Engineer: The target is an FKBP-type peptidyl-prolyl cis-trans isomerase from Pontibacter: MSPITFLKQKATYWNASVTLLLVLLSLSFSSCEKQEDPYRNPCIATEEEKNAQMLVDVKAIKKYFRDNDIDTTDMQVTASGIHYFTIKEGTGDMIQSGDRVSVHYIGKHLSAATFDASRTFDNSYPTGTPFTVYVDMKNAPGSVIEGWNQALKLMKIGGVSRFYIPSYLAYGKCGSQSIRPNEVLSFEIETLRKL

The starting antibody Fv, numbered sequentially along its heavy (H:) and light (L:) chains, is: VH: EVQLLESGGGLVQPGGSLRLSCAASGFTLSDYAMSWVRQAPGKGLEWVSAISDDGDKTYYADSVKGRFTISRDNSKNTLYLQMNSLRAEDTAVYYCARGFFYPPNPFYLWGRGTLVTVSS VL: QSVLTQPPSVSAAPGQKVTISCSGSSSNIGKRFVSWYQQLPGTAPKLLIYDNNKRPSGIPDRFSGSKSGTSATLGITGLQTGDEADYYCGTWDRSLKAWVFGGGTKLTVL

Analyst: Every structure and outcome here is a computed prediction, not an experimental measurement.

Engineer: Does L to E at position L:96 give a stronger binder than the starting design?

Analyst: Yes, it is predicted to be stronger, and becomes the incumbent. Neither side chain at this CDR-L3 position makes steady contact with the target, so the contacts don't explain the gain.

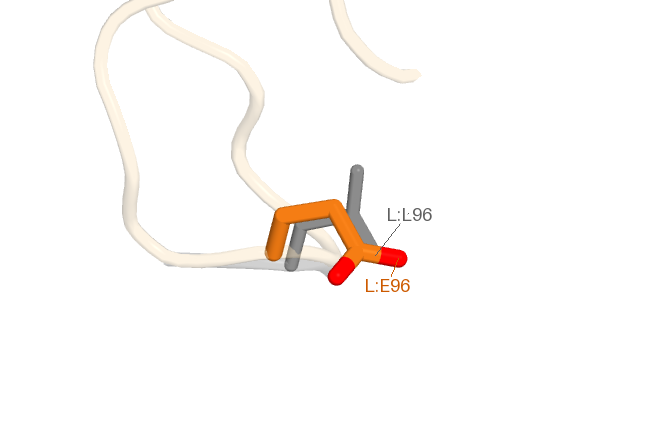
L to E at position L:96, with no target residue near enough to draw; close-ups show old side chains gray, new ones orange and target residues blue. These views use one predicted model apiece and draw its polar contacts as dashes; only those that persist from model to model count as bonds in the text.

Engineer: Would I regret ordering F to Y at position L:33 with R to M at position L:94?

Analyst: Probably; predicted binding gets much worse, with no reliable pose. In the incumbent, L:F33 in CDR-L1 rests against the target's T78 and L154, while L:R94 in CDR-L3 forms a salt bridge with its D74. Tyrosine adds a polar hydroxyl and methionine removes the charge; either could be responsible.

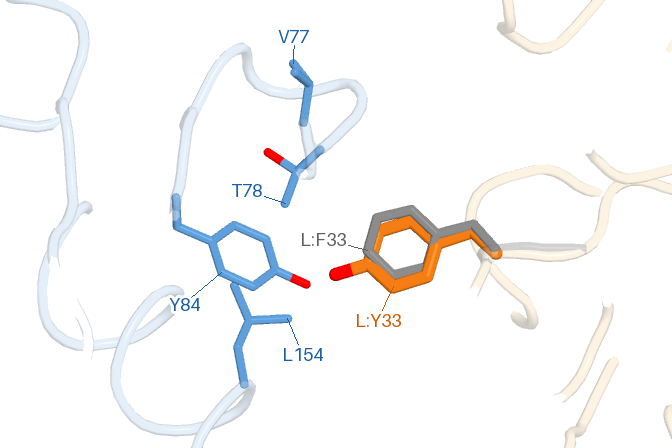
F to Y at position L:33, overlaid on the earlier pose beside target V77, T78, Y84 and L154.

Engineer: True or false: K to F at position H:57, F to Y at position H:100 and K to Y at position L:31 would together favor binding.

Analyst: False; they are predicted to disfavor it strongly, and no convincing complex emerges. Beforehand, H:K57 in CDR-H2 has no steady contact, H:F100 in CDR-H3 lies against target A79, and L:K31 in CDR-L1 grazes target Q76. Trading two lysines for rings changes both charge and bulk, but no edit is isolated.

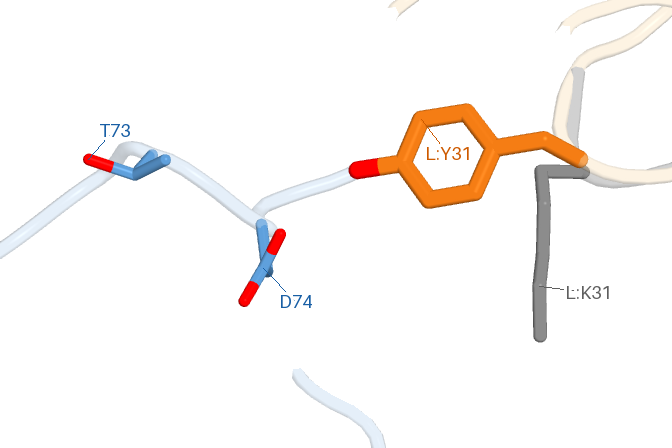
K to Y at position L:31, overlaid on the earlier pose near target T73 and D74.

Engineer: Does Y to F at position H:102 strengthen binding over the incumbent?

Analyst: No, it is predicted to be far weaker, without a dependable pose. H:Y102 in CDR-H3 nestles among the target's K62, M75, V77 and H83, and hydrogen-bonds to H83. Phenylalanine keeps the ring and loses only the hydroxyl, which suggests that this hydrogen bond anchors the loop.

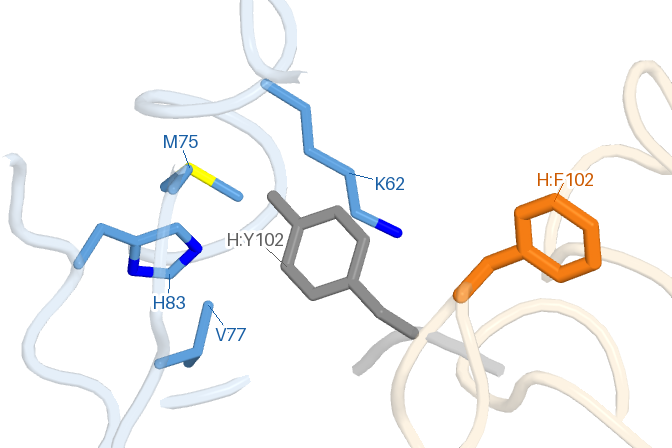
Y to F at position H:102, overlaid on the earlier pose among target K62, M75, V77 and H83.

Engineer: Would I regret F to Y at position H:100 paired with Y to F at position H:108?

Analyst: No, predicted binding improves, and both edits join the incumbent. H:Y100 sits against target A79 just as phenylalanine did, and H:108, also in CDR-H3, brushes A79 with either ring. Shifting a hydroxyl between the positions may suit their surroundings, but the unchanged contacts offer no explanation.

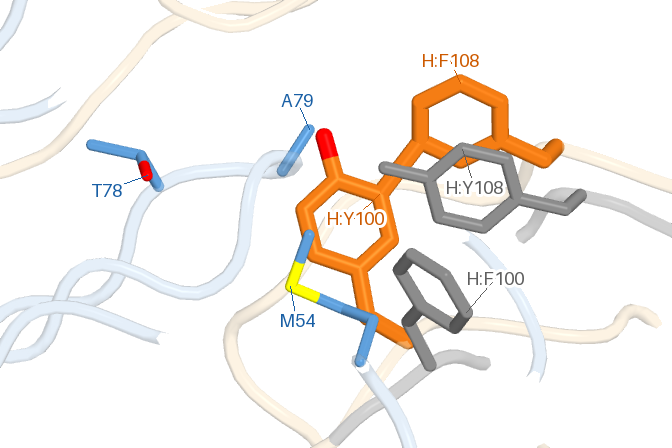
F to Y at position H:100 and Y to F at position H:108, with target M54, T78 and A79.

Engineer: True or false: Y to W at position H:100 with F to G at position L:33 would favor binding.

Analyst: False; predicted binding falls sharply and the pose becomes uncertain. Glycine removes the ring that covers the target's T78, Y84 and L154, plausibly leaving a gap. Tryptophan could also crowd the spot beside target A79.

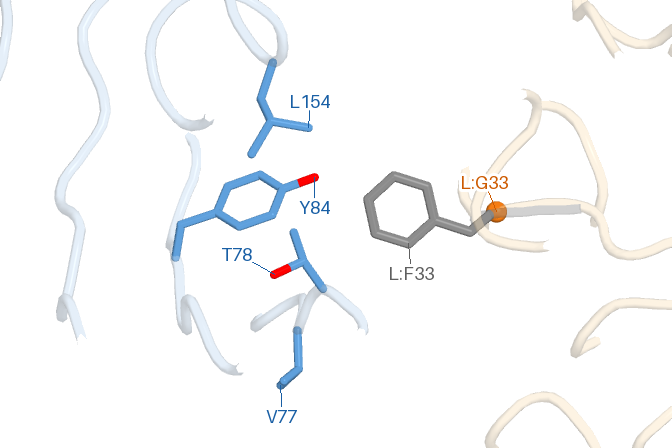
F to G at position L:33, overlaid on the earlier pose beside target V77, T78, Y84 and L154.

Engineer: Is the variant with Y to E at position H:100 and Y to F at position H:102 a stronger binder?

Analyst: No, it is modelled as far weaker, with no trustworthy placement. Glutamate replaces a ring with a charge beside nonpolar target A79. However, losing the H:102 hydroxyl was already very damaging alone, so we learn little about glutamate.

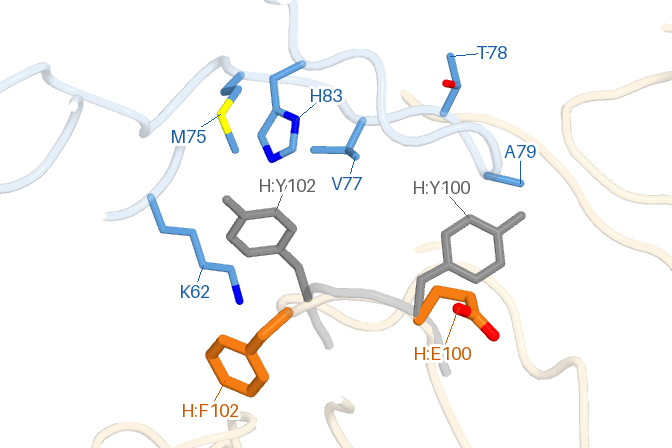
Y to E at position H:100 and Y to F at position H:102, overlaid on the earlier pose with target K62, V77, A79 and H83.

Engineer: Would I regret P to R at position H:104, N to S at position H:105 and R to K at position L:94?

Analyst: Not really; predicted binding is about the same, and the incumbent stays. L:K94 preserves the salt bridge to target D74, so either positive side chain seems to serve. In CDR-H3, H:R104 skims target T72, M75 and V77 where proline had no steady contact, while H:S105 loses asparagine's faint touch on V77.

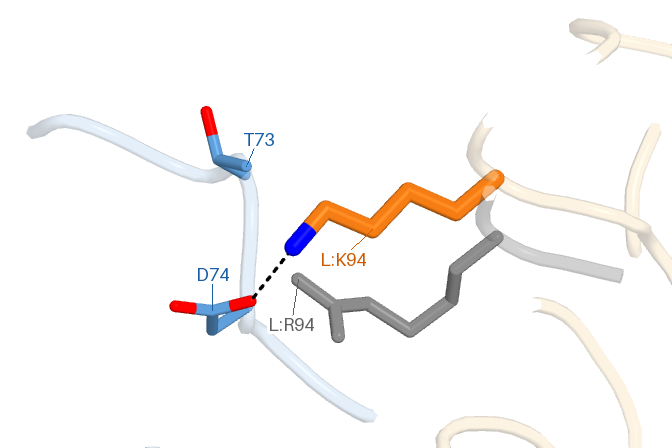
R to K at position L:94, with target T73 and D74.

Engineer: True or false: Y to F at position H:32, Y to R at position L:50 and D to G at position L:51 would favor binding.

Analyst: False; the expected loss is large, and no pose is credible. In the incumbent, H:Y32 in CDR-H1 leans on target L55. Framework residue L:Y50 presses against target A79, whose backbone hydrogen-bonds to L:D51 in CDR-L2. Removing both a ring and a polar partner may unseat that target loop, though the H:32 edit could contribute.

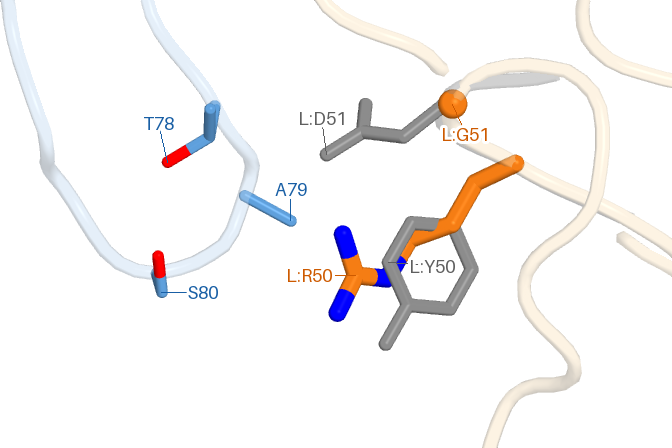
Y to R at position L:50 and D to G at position L:51, overlaid on the earlier pose by target T78, A79 and S80.

Engineer: Does N to L at position H:105 make a stronger binder?

Analyst: No, the prediction is weaker. Asparagine grazes target V77, and leucine extends that light contact to T78 and A79 without packing firmly. These contacts don't account for the loss.

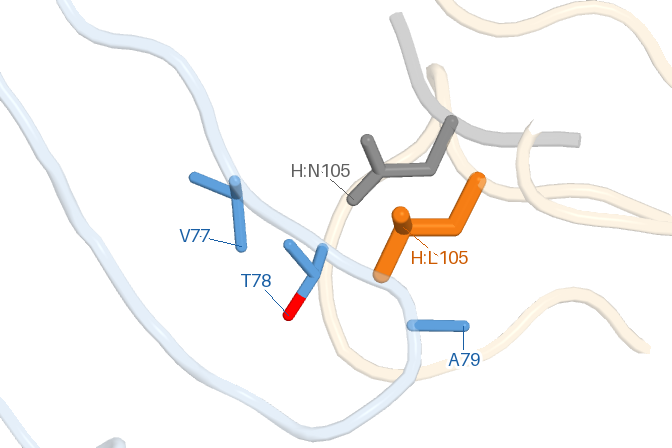
N to L at position H:105, with target V77, T78 and A79.

Engineer: Would I regret D to T at position H:53, F to T at position H:101 and F to M at position H:108?

Analyst: Probably; predicted binding gets much worse and the antibody adopts a different pose. H:D53 in CDR-H2 had a salt bridge to target K62. H:F101 in CDR-H3 covered target M54, V58, V77 and G81, with a backbone hydrogen bond to K62, and H:F108 brushed A79. None of the replacements holds a steady contact. Threonine looks too small and polar for that hydrophobic patch, though its share of the loss is unknown.

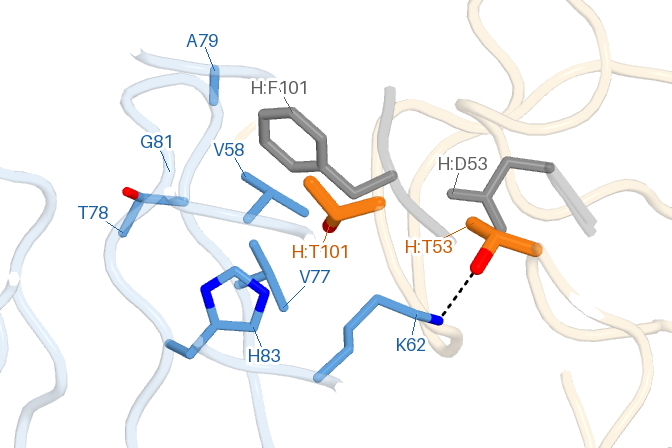
F to T at position H:101 and D to T at position H:53, with target V58, K62, V77, A79 and G81.

Engineer: True or false: D to N at position H:31, Y to F at position H:100 and F to I at position L:33 would favor binding.

Analyst: False; computed binding drops steeply, leaving the pose unsettled. H:D31 in CDR-H1 touches target L55 and pairs with K59, a salt bridge asparagine cannot make. Isoleucine lacks the flat face L:F33 lays on target T78, Y84 and L154. Phenylalanine at H:100 contacted A79 in earlier incumbents, so the other edits seem likelier causes.

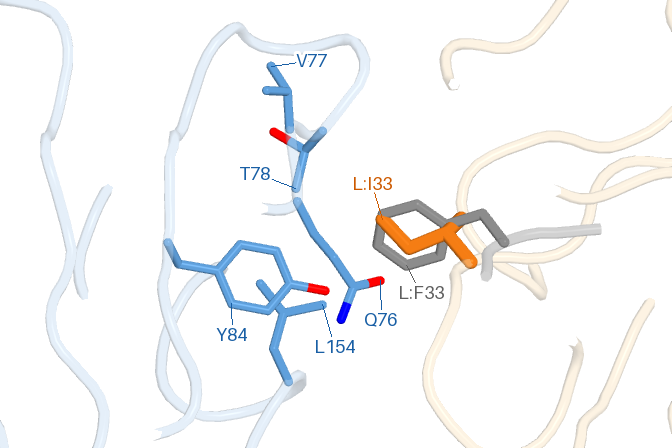
F to I at position L:33, with target Q76, V77, T78, Y84 and L154.

Engineer: Do D to H at position H:53, P to W at position H:104 and N to L at position H:105 give a stronger binder?

Analyst: Yes, stronger by prediction, and all three enter the incumbent. H:H53 trades the salt bridge with target K62 for packing against L55. H:W104, like proline, has no steady contact, and H:L105 again skims target V77, T78 and A79.

Elsewhere, H:Y102 gains target V58 but loses M75, L:K31 gains a salt bridge to D74, and L:D51 meets T78. The H:D31 salt bridge to K59 and the H:F101 backbone bond to K62 disappear. Since H:L105 hurt alone, the gain presumably comes from the other edits or the combination.

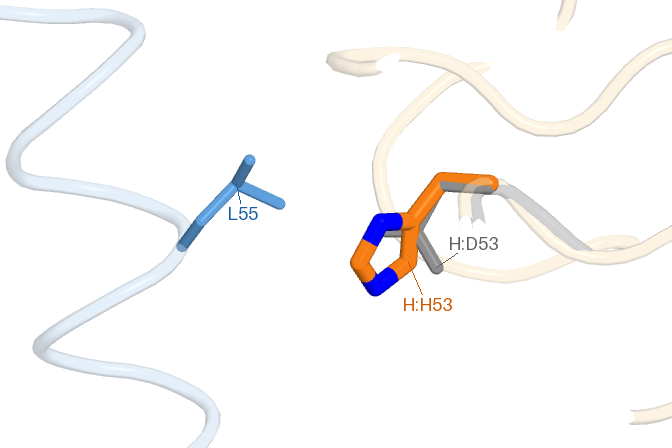
D to H at position H:53 beside target L55, with the old binder overlaid on the new pose.

Engineer: Would I regret K to G at position L:31 with R to S at position L:94?

Analyst: Probably; predicted binding gets worse. L:G31 keeps the backbone hydrogen bond to target Q76 but loses the salt bridge to D74. L:R94 now lies against target T73 and hydrogen-bonds to its backbone; serine does neither. Also lost are H:H53 on L55, H:Y102 on V58 and the L:R32 hydrogen bond to M75's backbone. The long, positive side chains may steady the wider interface.

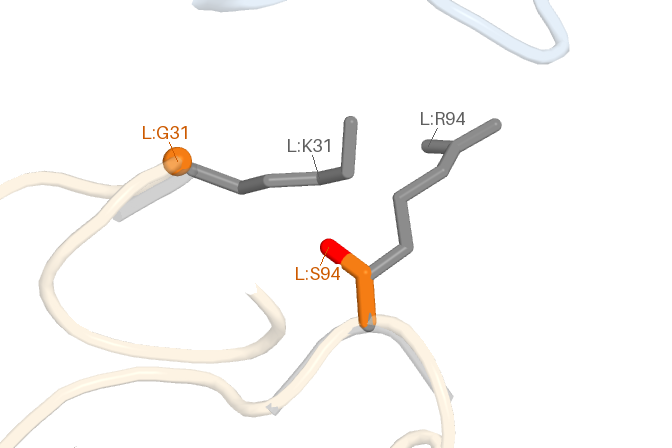
K to G at position L:31 and R to S at position L:94, with the old binder overlaid on the new pose and no target residue near enough to draw.

Engineer: Which design comes out best?

Analyst: The incumbent, carrying L:E96, H:H53, H:Y100, H:W104, H:L105 and H:F108. It is predicted to bind far better than the start, with moderate confidence in its interface: VH: EVQLLESGGGLVQPGGSLRLSCAASGFTLSDYAMSWVRQAPGKGLEWVSAISHDGDKTYYADSVKGRFTISRDNSKNTLYLQMNSLRAEDTAVYYCARGYFYPWLPFFLWGRGTLVTVSS VL: QSVLTQPPSVSAAPGQKVTISCSGSSSNIGKRFVSWYQQLPGTAPKLLIYDNNKRPSGIPDRFSGSKSGTSATLGITGLQTGDEADYYCGTWDRSEKAWVFGGGTKLTVL

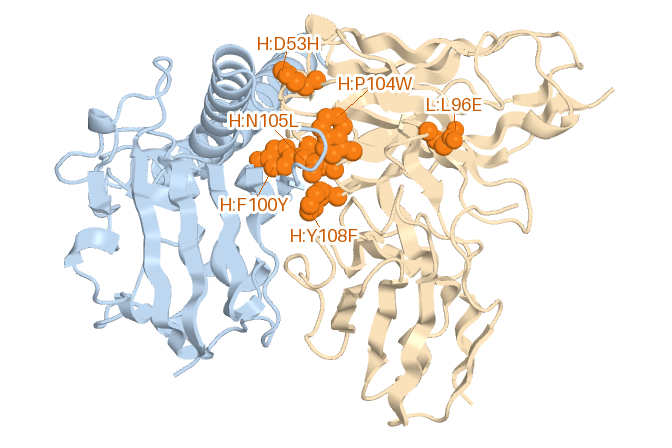
The final complex, with the target pale blue, the binder pale orange and side chains changed from the start as orange spheres.

Engineer: What does this target want from a binder?

Analyst: The predictions most clearly favor tyrosine at H:102, with its ring among target V58, K62 and V77 and a hydrogen bond to H83. Evidence from combined edits also favors phenylalanine at H:101 on the hydrophobic patch around target M54 and V58, and at L:33 against T78 and Y84. Around target A79, they favor rings at L:50 and H:108, plus L:D51 bonding to the backbone. The target's T73 and D74 loop appears to want long, positive side chains at L:31 and L:94, whereas the heavy chain's salt bridges to K59 and K62 seem negotiable.

Avoid removing the H:102 hydroxyl, shrinking the central rings or stripping the positive charges near D74. Extra glancing contacts, like those of leucine at H:105, don't by themselves improve predicted binding.